Student: How does a binder grip a site where small nonpolar patches lie among charged side chains and exposed backbone? The target is a DUF5611 domain-containing protein from Thermoplasmatales, and the design is a 64-residue minibinder.

Target sequence: MVRDYPVKRNFKTDLETLLSKCRTYDPEANARDGHIFMSVPGLKRIEIYAEGKKIFVTTETDTGYREPEKTVKIYNALIEDLTGYSAKERKKMLTK

Starting binder: QKKESKLDKYFKQFRKIQDSGKLSAKSKEFREFMSEVAEDVEKSDDDDGMVIDFYDLYKDNYVQ

Structure prediction before any mutation:
């Protein structure tokens, strides 16, 4: 399923900027047809692209991975780096 | 004295379901567990947003 996340006004969403940030988490992150493909511990596949002031993210979770706490922390940090919004800030946006 | 966070409780329950081989969209136990997480997300005023990320990562892969 595709999830969308808003991006702060002053954050760049061009492919090169997003890819550079993604490579902090997966040095082998790569782009194809404007979409970024990567993986982290616990997520077999992450696909990311931007449209307007949002990023769109699809994930495939590794059900055999035994440390979901690490997976969630990595994903949370990744989305904050890409968007400029913390998980707490994103939650507050949902309650509006 | 150690306090267990909400998220620590959910990870323990997740591993219990995983160990029983019930991490599946077909599993009633797993769907009920994720429903409890969803309710907690909706009820919390200023909780750790990591519960939302946990829910999003695991509900989409098992609800299909």
């Amino acid at each position: 399923m595709v999830r969308d996340y808003p991006v702060k006004r002053n954050f760049k969403t061009d492919l090169e900027t997003l890819l550079s940030k993604c490579r902090t988490y997966d040095p082998e992150a790569n782009a194809r047809d404007g979409h970024i493909f990567m993986s982290v511990p616990g997520l077999k596949r992450i696909e990311i692209y931007a449209e307007g002031k949002k990023i769109f993210v699809t994930t495939e979770t590794d059900t055999g991975y035994r440390e979901p706490e690490k997976t969630v922390k990595i994903y949370n940090a990744l989305i904050e780096d890409l968007t400029g919004y913390s998980a707490k800030e994103r939650k507050k946006m949902l309650t509006k | 004295q150690k306090k267990e966070s909400k998220l620590d409780k959910y990870f323990k329950q997740f591993r219990k379901i995983q160990d029983s081989g019930k991490l599946s969209a077909k599993s009633k136990e797993f769907r009920e567990f994720m429903s409890e997480v969803a309710e907690d997300v909706e009820k919390s005023d200023d909780d750790d947003g990591m519960v939302i990320d946990f829910y999003d990562l695991y509900k989409d892969n098992y609800v299909q």

Tutor: It has to cover nonpolar surface while finding partners for polar groups that lose their water. All structures and binding outcomes here are computed predictions, not assay measurements. Each candidate is compared with the baseline, the best design so far, and residues are the binder's unless I assign them to the target.

Student: Does the Arg15Pro, Asp46Tyr candidate lose affinity?

Tutor: Yes, predicted affinity is lost. Arg15 in helix 1 hydrogen-bonds to the backbone of target Arg66. Proline gives up that bond and may distort the helix. Loop position 46 only grazes the target either way.

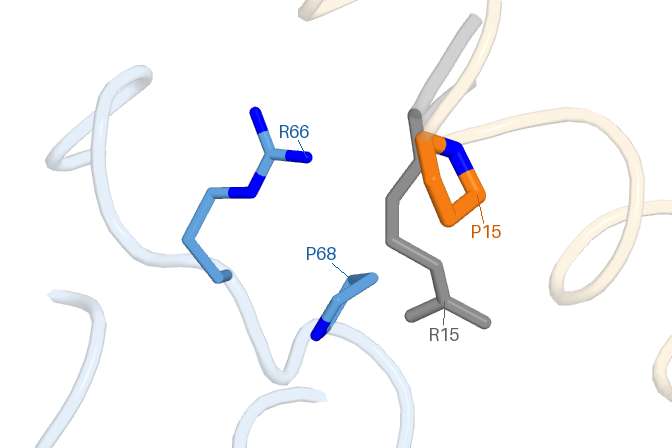
Arg15Pro near target Arg66 and Pro68, with the old side chain gray, the new one orange and target residues blue. Each close-up shows one of several predicted models, with close polar atoms joined by dashes; a bond that most other predictions lack is treated as absent in the text.

Student: True or false: Glu42Lys with Met50Glu binds less tightly than the baseline.

Tutor: False; predicted binding is roughly equal, so the baseline stays. Met50 in helix 3 rests against target Val72, Lys73 and Asn76, while glutamate keeps only Asn76. Lys42 in helix 2 hardly reaches the target. Backbone bonds to target Lys91 disappear, but added packing by Ile52 may compensate.

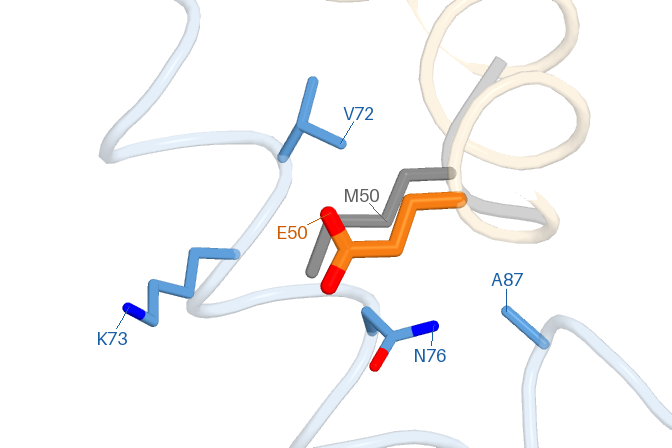
Met50Glu near target Val72, Lys73 and Asn76.

Student: Do Arg15Ala and Tyr58His strengthen or weaken the complex?

Tutor: They weaken the modelled complex. Alanine loses the backbone bond to target Arg66, and histidine in helix 3 gives up tyrosine's packing against target Thr61 and Pro68. Either loss could be responsible.

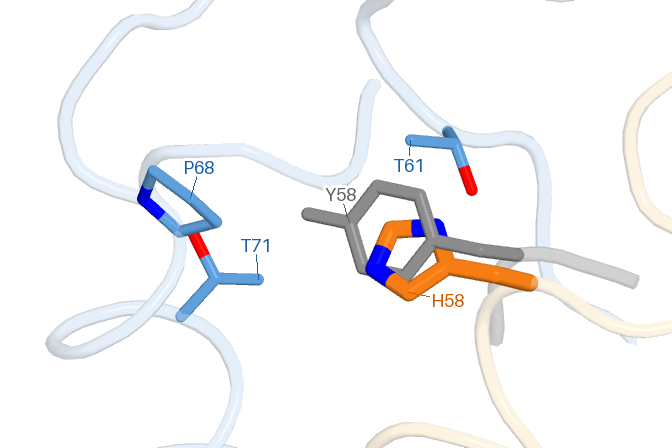
Tyr58His near target Thr61, Pro68 and Thr71.

Student: Give a verdict on Phe11Lys, Arg15Tyr and Gln18Phe: tighter, looser or the same?

Tutor: Looser, by prediction. In helix 1, Phe11 covers target Pro68, Glu69 and Val72; lysine keeps only Glu69, forming a salt bridge. Tyr15 preserves its position's backbone bond, but Phe18 cannot make glutamine's bonds to the backbone of target Thr63 and Tyr65.

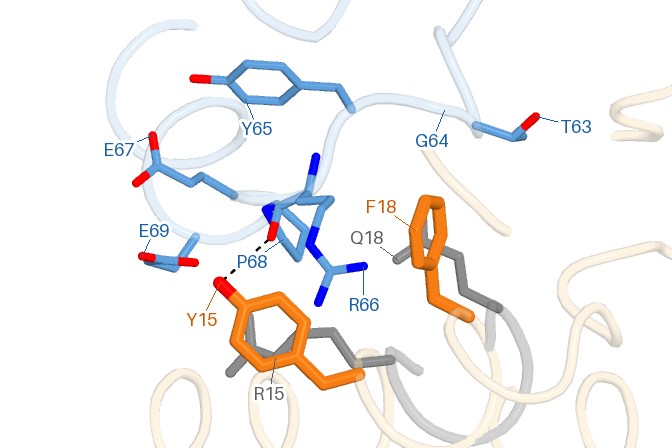
Gln18Phe and Arg15Tyr beside the target stretch from Thr63 to Glu69.

Student: Do Asp19Glu, Asp46Glu and Leu57Phe disrupt association?

Tutor: Yes, predicted association is severely disrupted. In the baseline, Asp19 pairs with target Arg66, and Leu57 in helix 3 nestles among target Leu43, Thr59, Val72 and Tyr75. Phenylalanine may be too bulky there, but this candidate cannot be placed reliably, so its contacts are unknown.

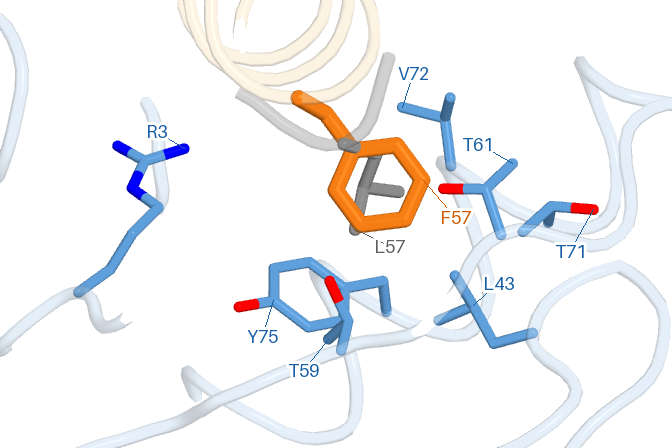
Leu57Phe among target Leu43, Thr59, Val72 and Tyr75.

Student: What do Asp46Asn, Phe54Arg and Asn61Arg do to binding?

Tutor: They greatly weaken predicted binding. In helix 3, Phe54 covers target Val72 and Asn61 hydrogen-bonds to target Thr61. Putting a charge against valine is plausibly costly, though there is no trustworthy arrangement of the complex to confirm it.

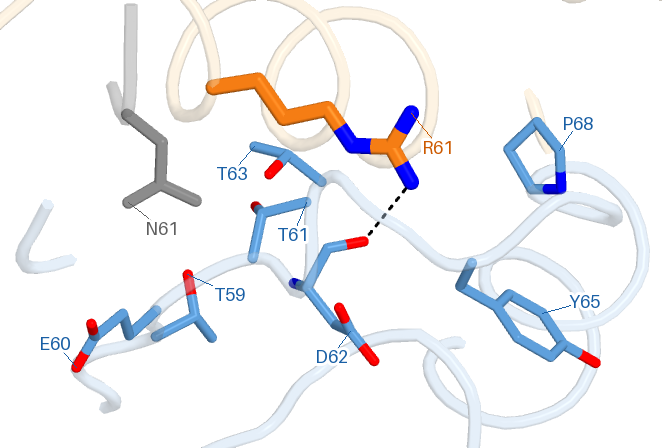
Asn61Arg near target Thr59, Thr61 and Thr63.

Student: Does the Phe14Tyr, Gly49Asp, Leu57Ile candidate lose affinity?

Tutor: No, it gains predicted affinity and becomes the baseline. Tyr14 keeps the contact with target Pro68. Asp49 in helix 3 settles against target Ala87 and Lys88, which glycine only skims. Ile57 retains target Val72 and Tyr75 while trading Leu43 and Thr59 for Thr71. An acid may suit the basic surroundings of position 49, but no mutation can take sole credit.

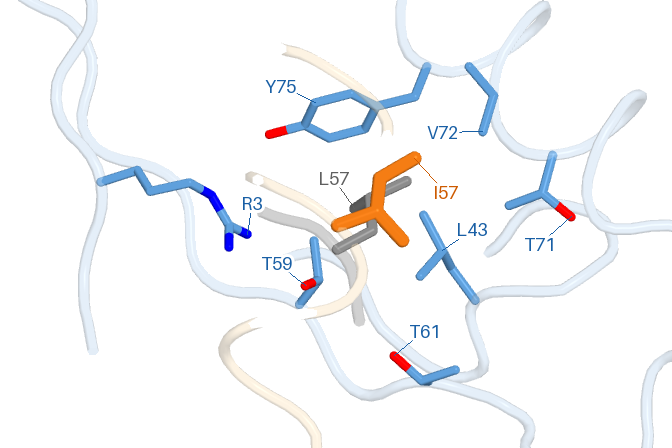
Leu57Ile among target Thr71, Val72 and Tyr75.

Student: True or false: Arg15Met with Leu23Phe binds less tightly.

Tutor: True, as predicted here. In this baseline Arg15 forms a salt bridge with target Glu69. Methionine instead lies against target Arg66 and Pro68, apparently a poor exchange. Loop position 23 touches target Thr63 either way.

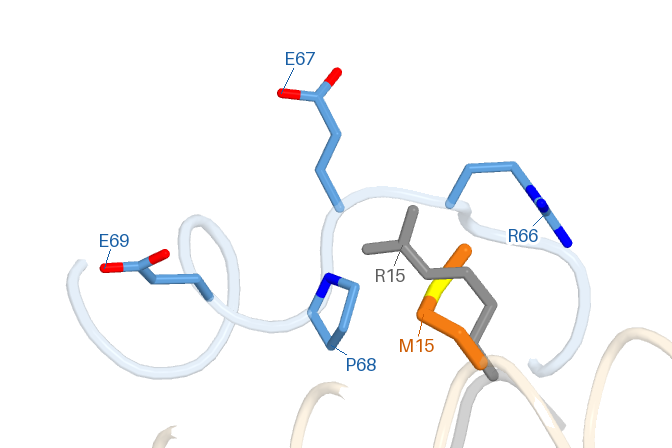
Arg15Met near target Arg66, Pro68 and Glu69.

Student: Do Gln18Leu, Met50Asn and Lys59Pro strengthen or weaken the complex?

Tutor: They weaken the modelled complex sharply. Leu18 loses the backbone bonds to target Thr63 and Tyr65. Asn50 bonds to target Asn76 but leaves Lys73. Pro59 gives up packing against target Met1 and Arg3, and may bend helix 3.

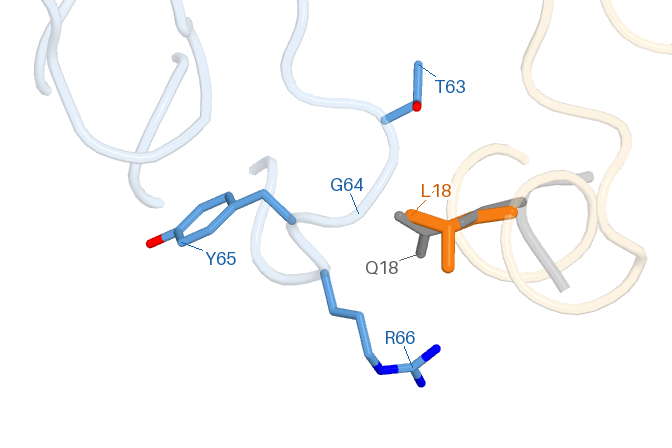
Gln18Leu beside target Thr63, Gly64, Tyr65 and Arg66.

Student: Your verdict on Ile17Phe, Glu42Lys and Asn61Leu: tighter, looser or the same?

Tutor: Tighter in the prediction, and all three carry forward. Leu61 exchanges a hydrogen bond to target Thr61 for packing across target Thr61 and Thr63, whose methyl groups may suit it. Phe17 has no lasting target contact and Lys42 only brushes target Thr95, though either could help indirectly.

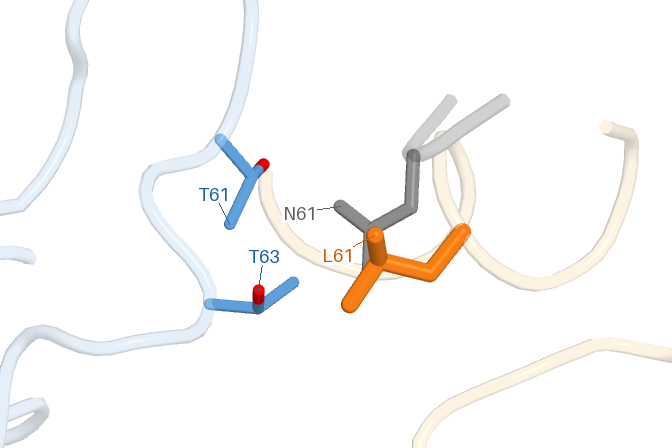
Asn61Leu beside target Thr61 and Thr63.

Student: Do Asp53Thr and Leu61Ile disrupt association?

Tutor: No, predicted association is about the same, and neither is kept. In helix 3, Thr53 loses aspartate's salt bridge to target Arg90 but still bonds to target Asn76 and adds contact with Val72, perhaps an even trade. Ile61 covers the same threonines as leucine.

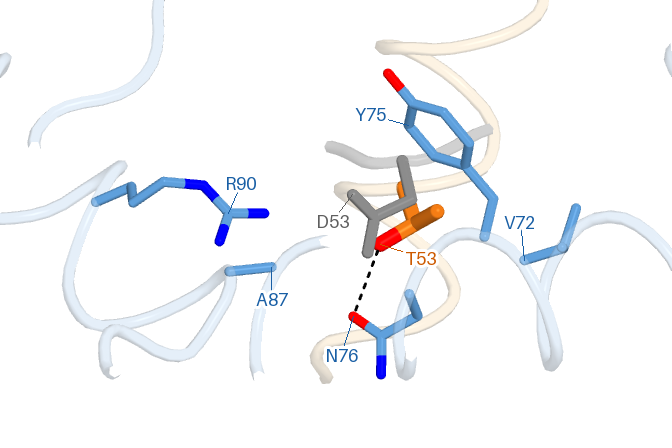
Asp53Thr near target Val72, Tyr75, Asn76 and Arg90.

Student: What do Phe11Tyr and Ile52Leu do to binding?

Tutor: Nothing notable; predicted binding holds steady, as does the baseline. Tyrosine's ring covers the same patch as phenylalanine's. Leu52 in helix 3 leaves target Ala87 but stays against Arg90, Lys91 and Leu94.

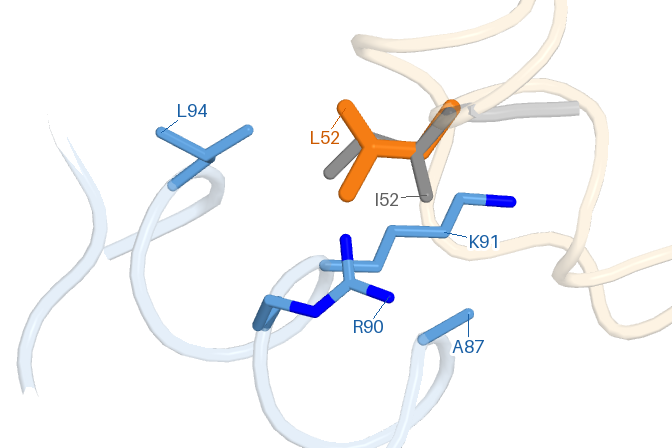
Ile52Leu near target Ala87, Arg90, Lys91 and Leu94.

Student: Does the Tyr14Trp, Met50Ile, Tyr58Trp candidate lose affinity?

Tutor: Yes, much predicted affinity is lost. Trp14 still meets target Pro68, Ile50 loses target Asn76, and Trp58 adds target Thr71 and Val72. Ile52 and Asp53 lose some packing, so the larger rings may shift helix 3, but the contacts alone do not explain so large a drop.

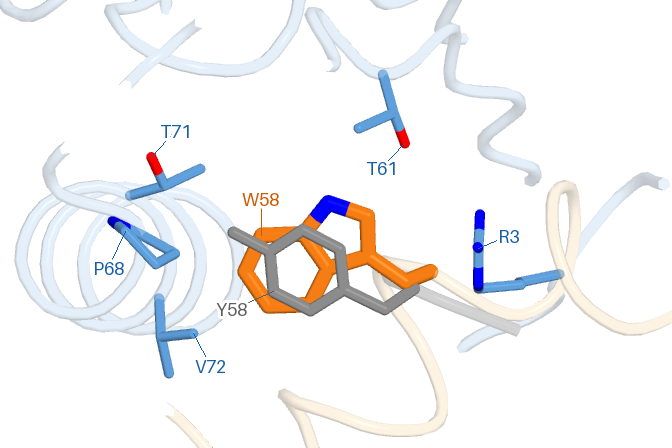
Tyr58Trp near target Thr61, Pro68, Thr71 and Val72.

Student: True or false: Asp48Asn with Lys59Glu binds less tightly.

Tutor: False; computed binding is roughly equal, and the baseline stands. Loop position 48 remains peripheral. Glu59 and Asp56 gain salt bridges to target Arg3, which may barely repay the cost of shedding water.

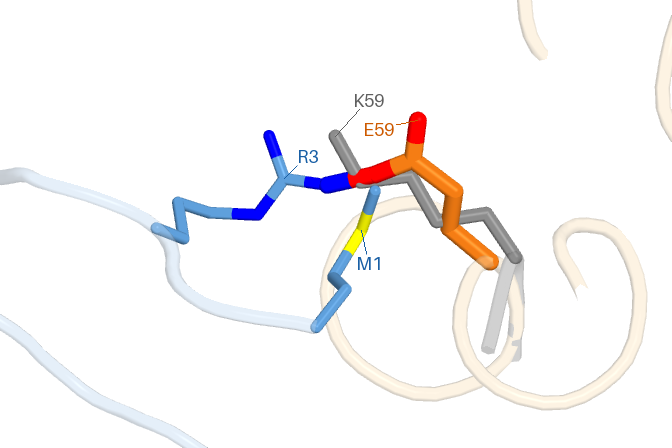
Lys59Glu near target Met1 and Arg3.

Student: Do Phe11Arg, Gln18Glu and Asp48Glu strengthen or weaken the complex?

Tutor: They are predicted to weaken it. Arg11 pairs with target Glu69 but uncovers Val72. Glu18 pairs with target Arg66 but loses the backbone bonds, possibly because it lacks glutamine's hydrogen-bond donor. Glu48 stays at the margin. The new salt bridges seem not to replace what is lost, which includes Arg15's own bridge.

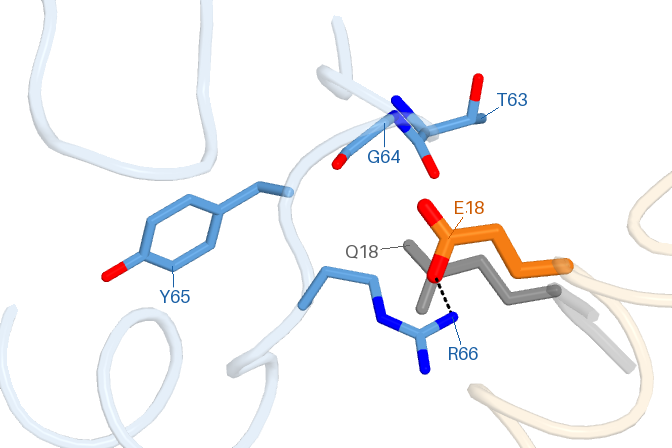
Gln18Glu beside target Thr63, Gly64, Tyr65 and Arg66.

Student: Tighter, looser or the same with Tyr58Phe and Val63Gln?

Tutor: Tighter, by prediction, making this the baseline. Phe58 keeps target Thr61 and shifts from Pro68 to Val72, a nonpolar spot that may favor a ring without a hydroxyl. Gln63 largely withdraws from target Met1, while Asp60 and Gln64 gain bonds to the backbone of target Thr59 and Thr61, respectively.

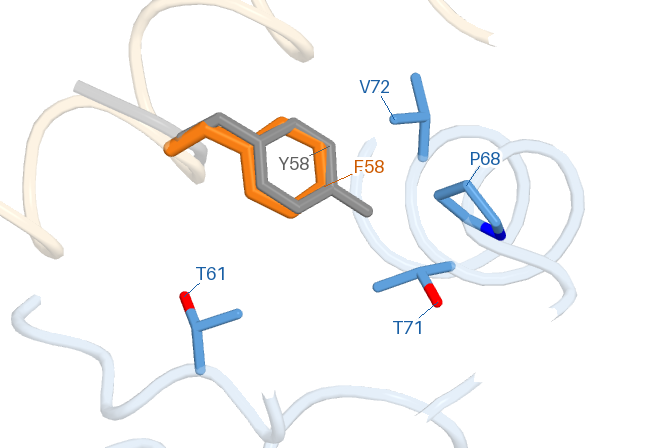
Tyr58Phe near target Thr61, Pro68 and Val72.

Student: Do Ser44Arg and Met50His disrupt association?

Tutor: Yes, modelled association is badly disrupted. His50 bonds to target Asn76 but abandons Val72 and Lys73, and Gln64 loses target Thr61. Loop position 44 has no lasting contact either way. Glutamate at 50 sheds similar packing with little effect, so that loss is an incomplete explanation.

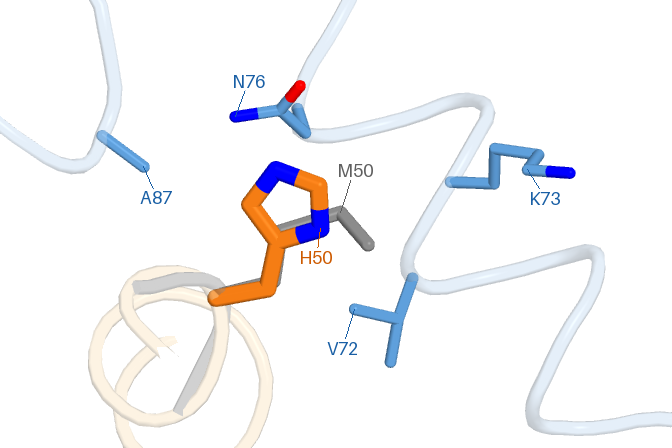
Met50His near target Val72, Lys73 and Asn76.

Student: What do Phe11Val and Asp40Ala do to binding?

Tutor: They weaken predicted binding. Val11 keeps target Pro68 and Glu69 but seems too short to reach Val72, which binder Phe58 also leaves. Position 40 in helix 2 makes no consistent target contact.

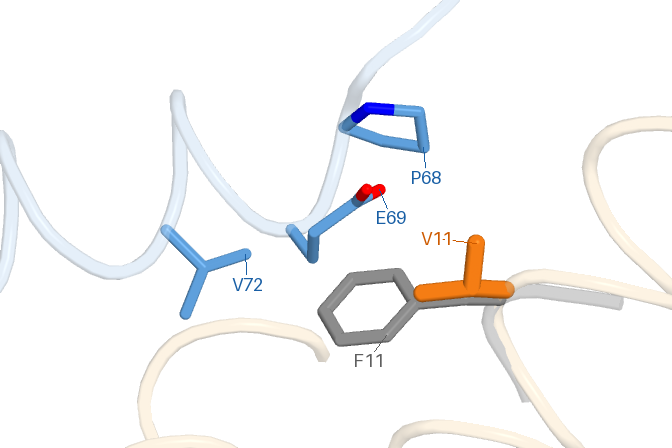
Phe11Val near target Pro68, Glu69 and Val72.

Student: Does the Ser44Gly, Gln63Asn candidate lose affinity?

Tutor: No, it gains predicted affinity, and both mutations are kept. Gly44 just grazes target Lys91, and Asn63 loses a faint contact with target Met1. These contacts do not explain the gain, though glycine might let the loop settle more easily.

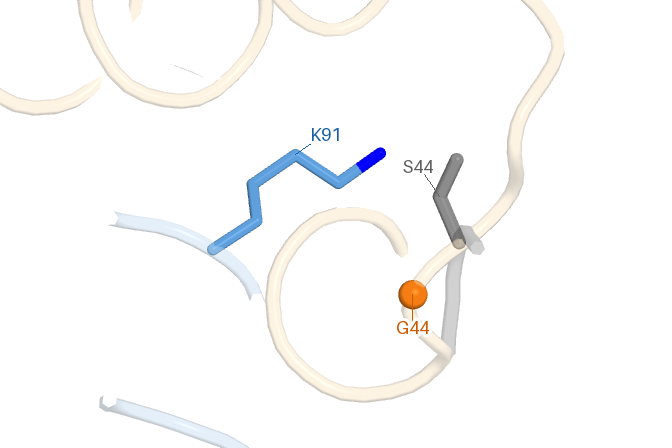
Ser44Gly near target Lys91.

Student: Which design is best overall?

Tutor: That one, with far better predicted binding than the start. It carries Phe14Tyr, Ile17Phe, Glu42Lys, Ser44Gly, Gly49Asp, Leu57Ile, Tyr58Phe, Asn61Leu and Val63Asn.

Final binder: QKKESKLDKYFKQYRKFQDSGKLSAKSKEFREFMSEVAEDVKKGDDDDDMVIDFYDIFKDLYNQ

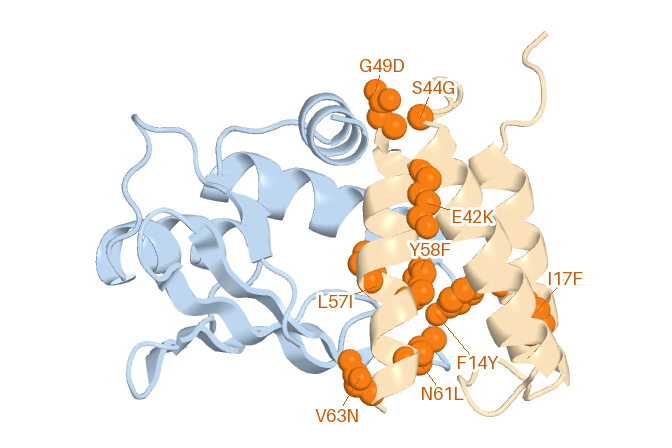
The final complex, with the target pale blue, the binder pale orange and side chains that differ from the start as orange spheres.

Student: So what does this target want from a binder?

Tutor: The predictions favor nonpolar cover from helices 1 and 3 over target Pro68, Val72 and Tyr75: phenylalanine or tyrosine at 11 and 14, with Met50, Phe54, Ile57 and Phe58. At the flanks they favor isoleucine or leucine at 52, against target Lys91 and Leu94, and at 61, against target Thr61.

They also favor a polar rim. Gln18 bonds to the target's loop backbone, Arg15 pairs with target Glu69, and Asp19, Asp49, Asp53 and Asp60 pair with target Arg66, Lys91, Arg90 and Arg3, respectively, although threonine is tolerated at 53.

They disfavor helix prolines, replacing Arg15 or Gln18, charged or small residues at 11, arginine at 54, asparagine or histidine at 50, and extra bulk at 57 or 58. Since the mutations come in groups, each preference is an inference, but extra salt bridges alone do not ensure tighter predicted binding.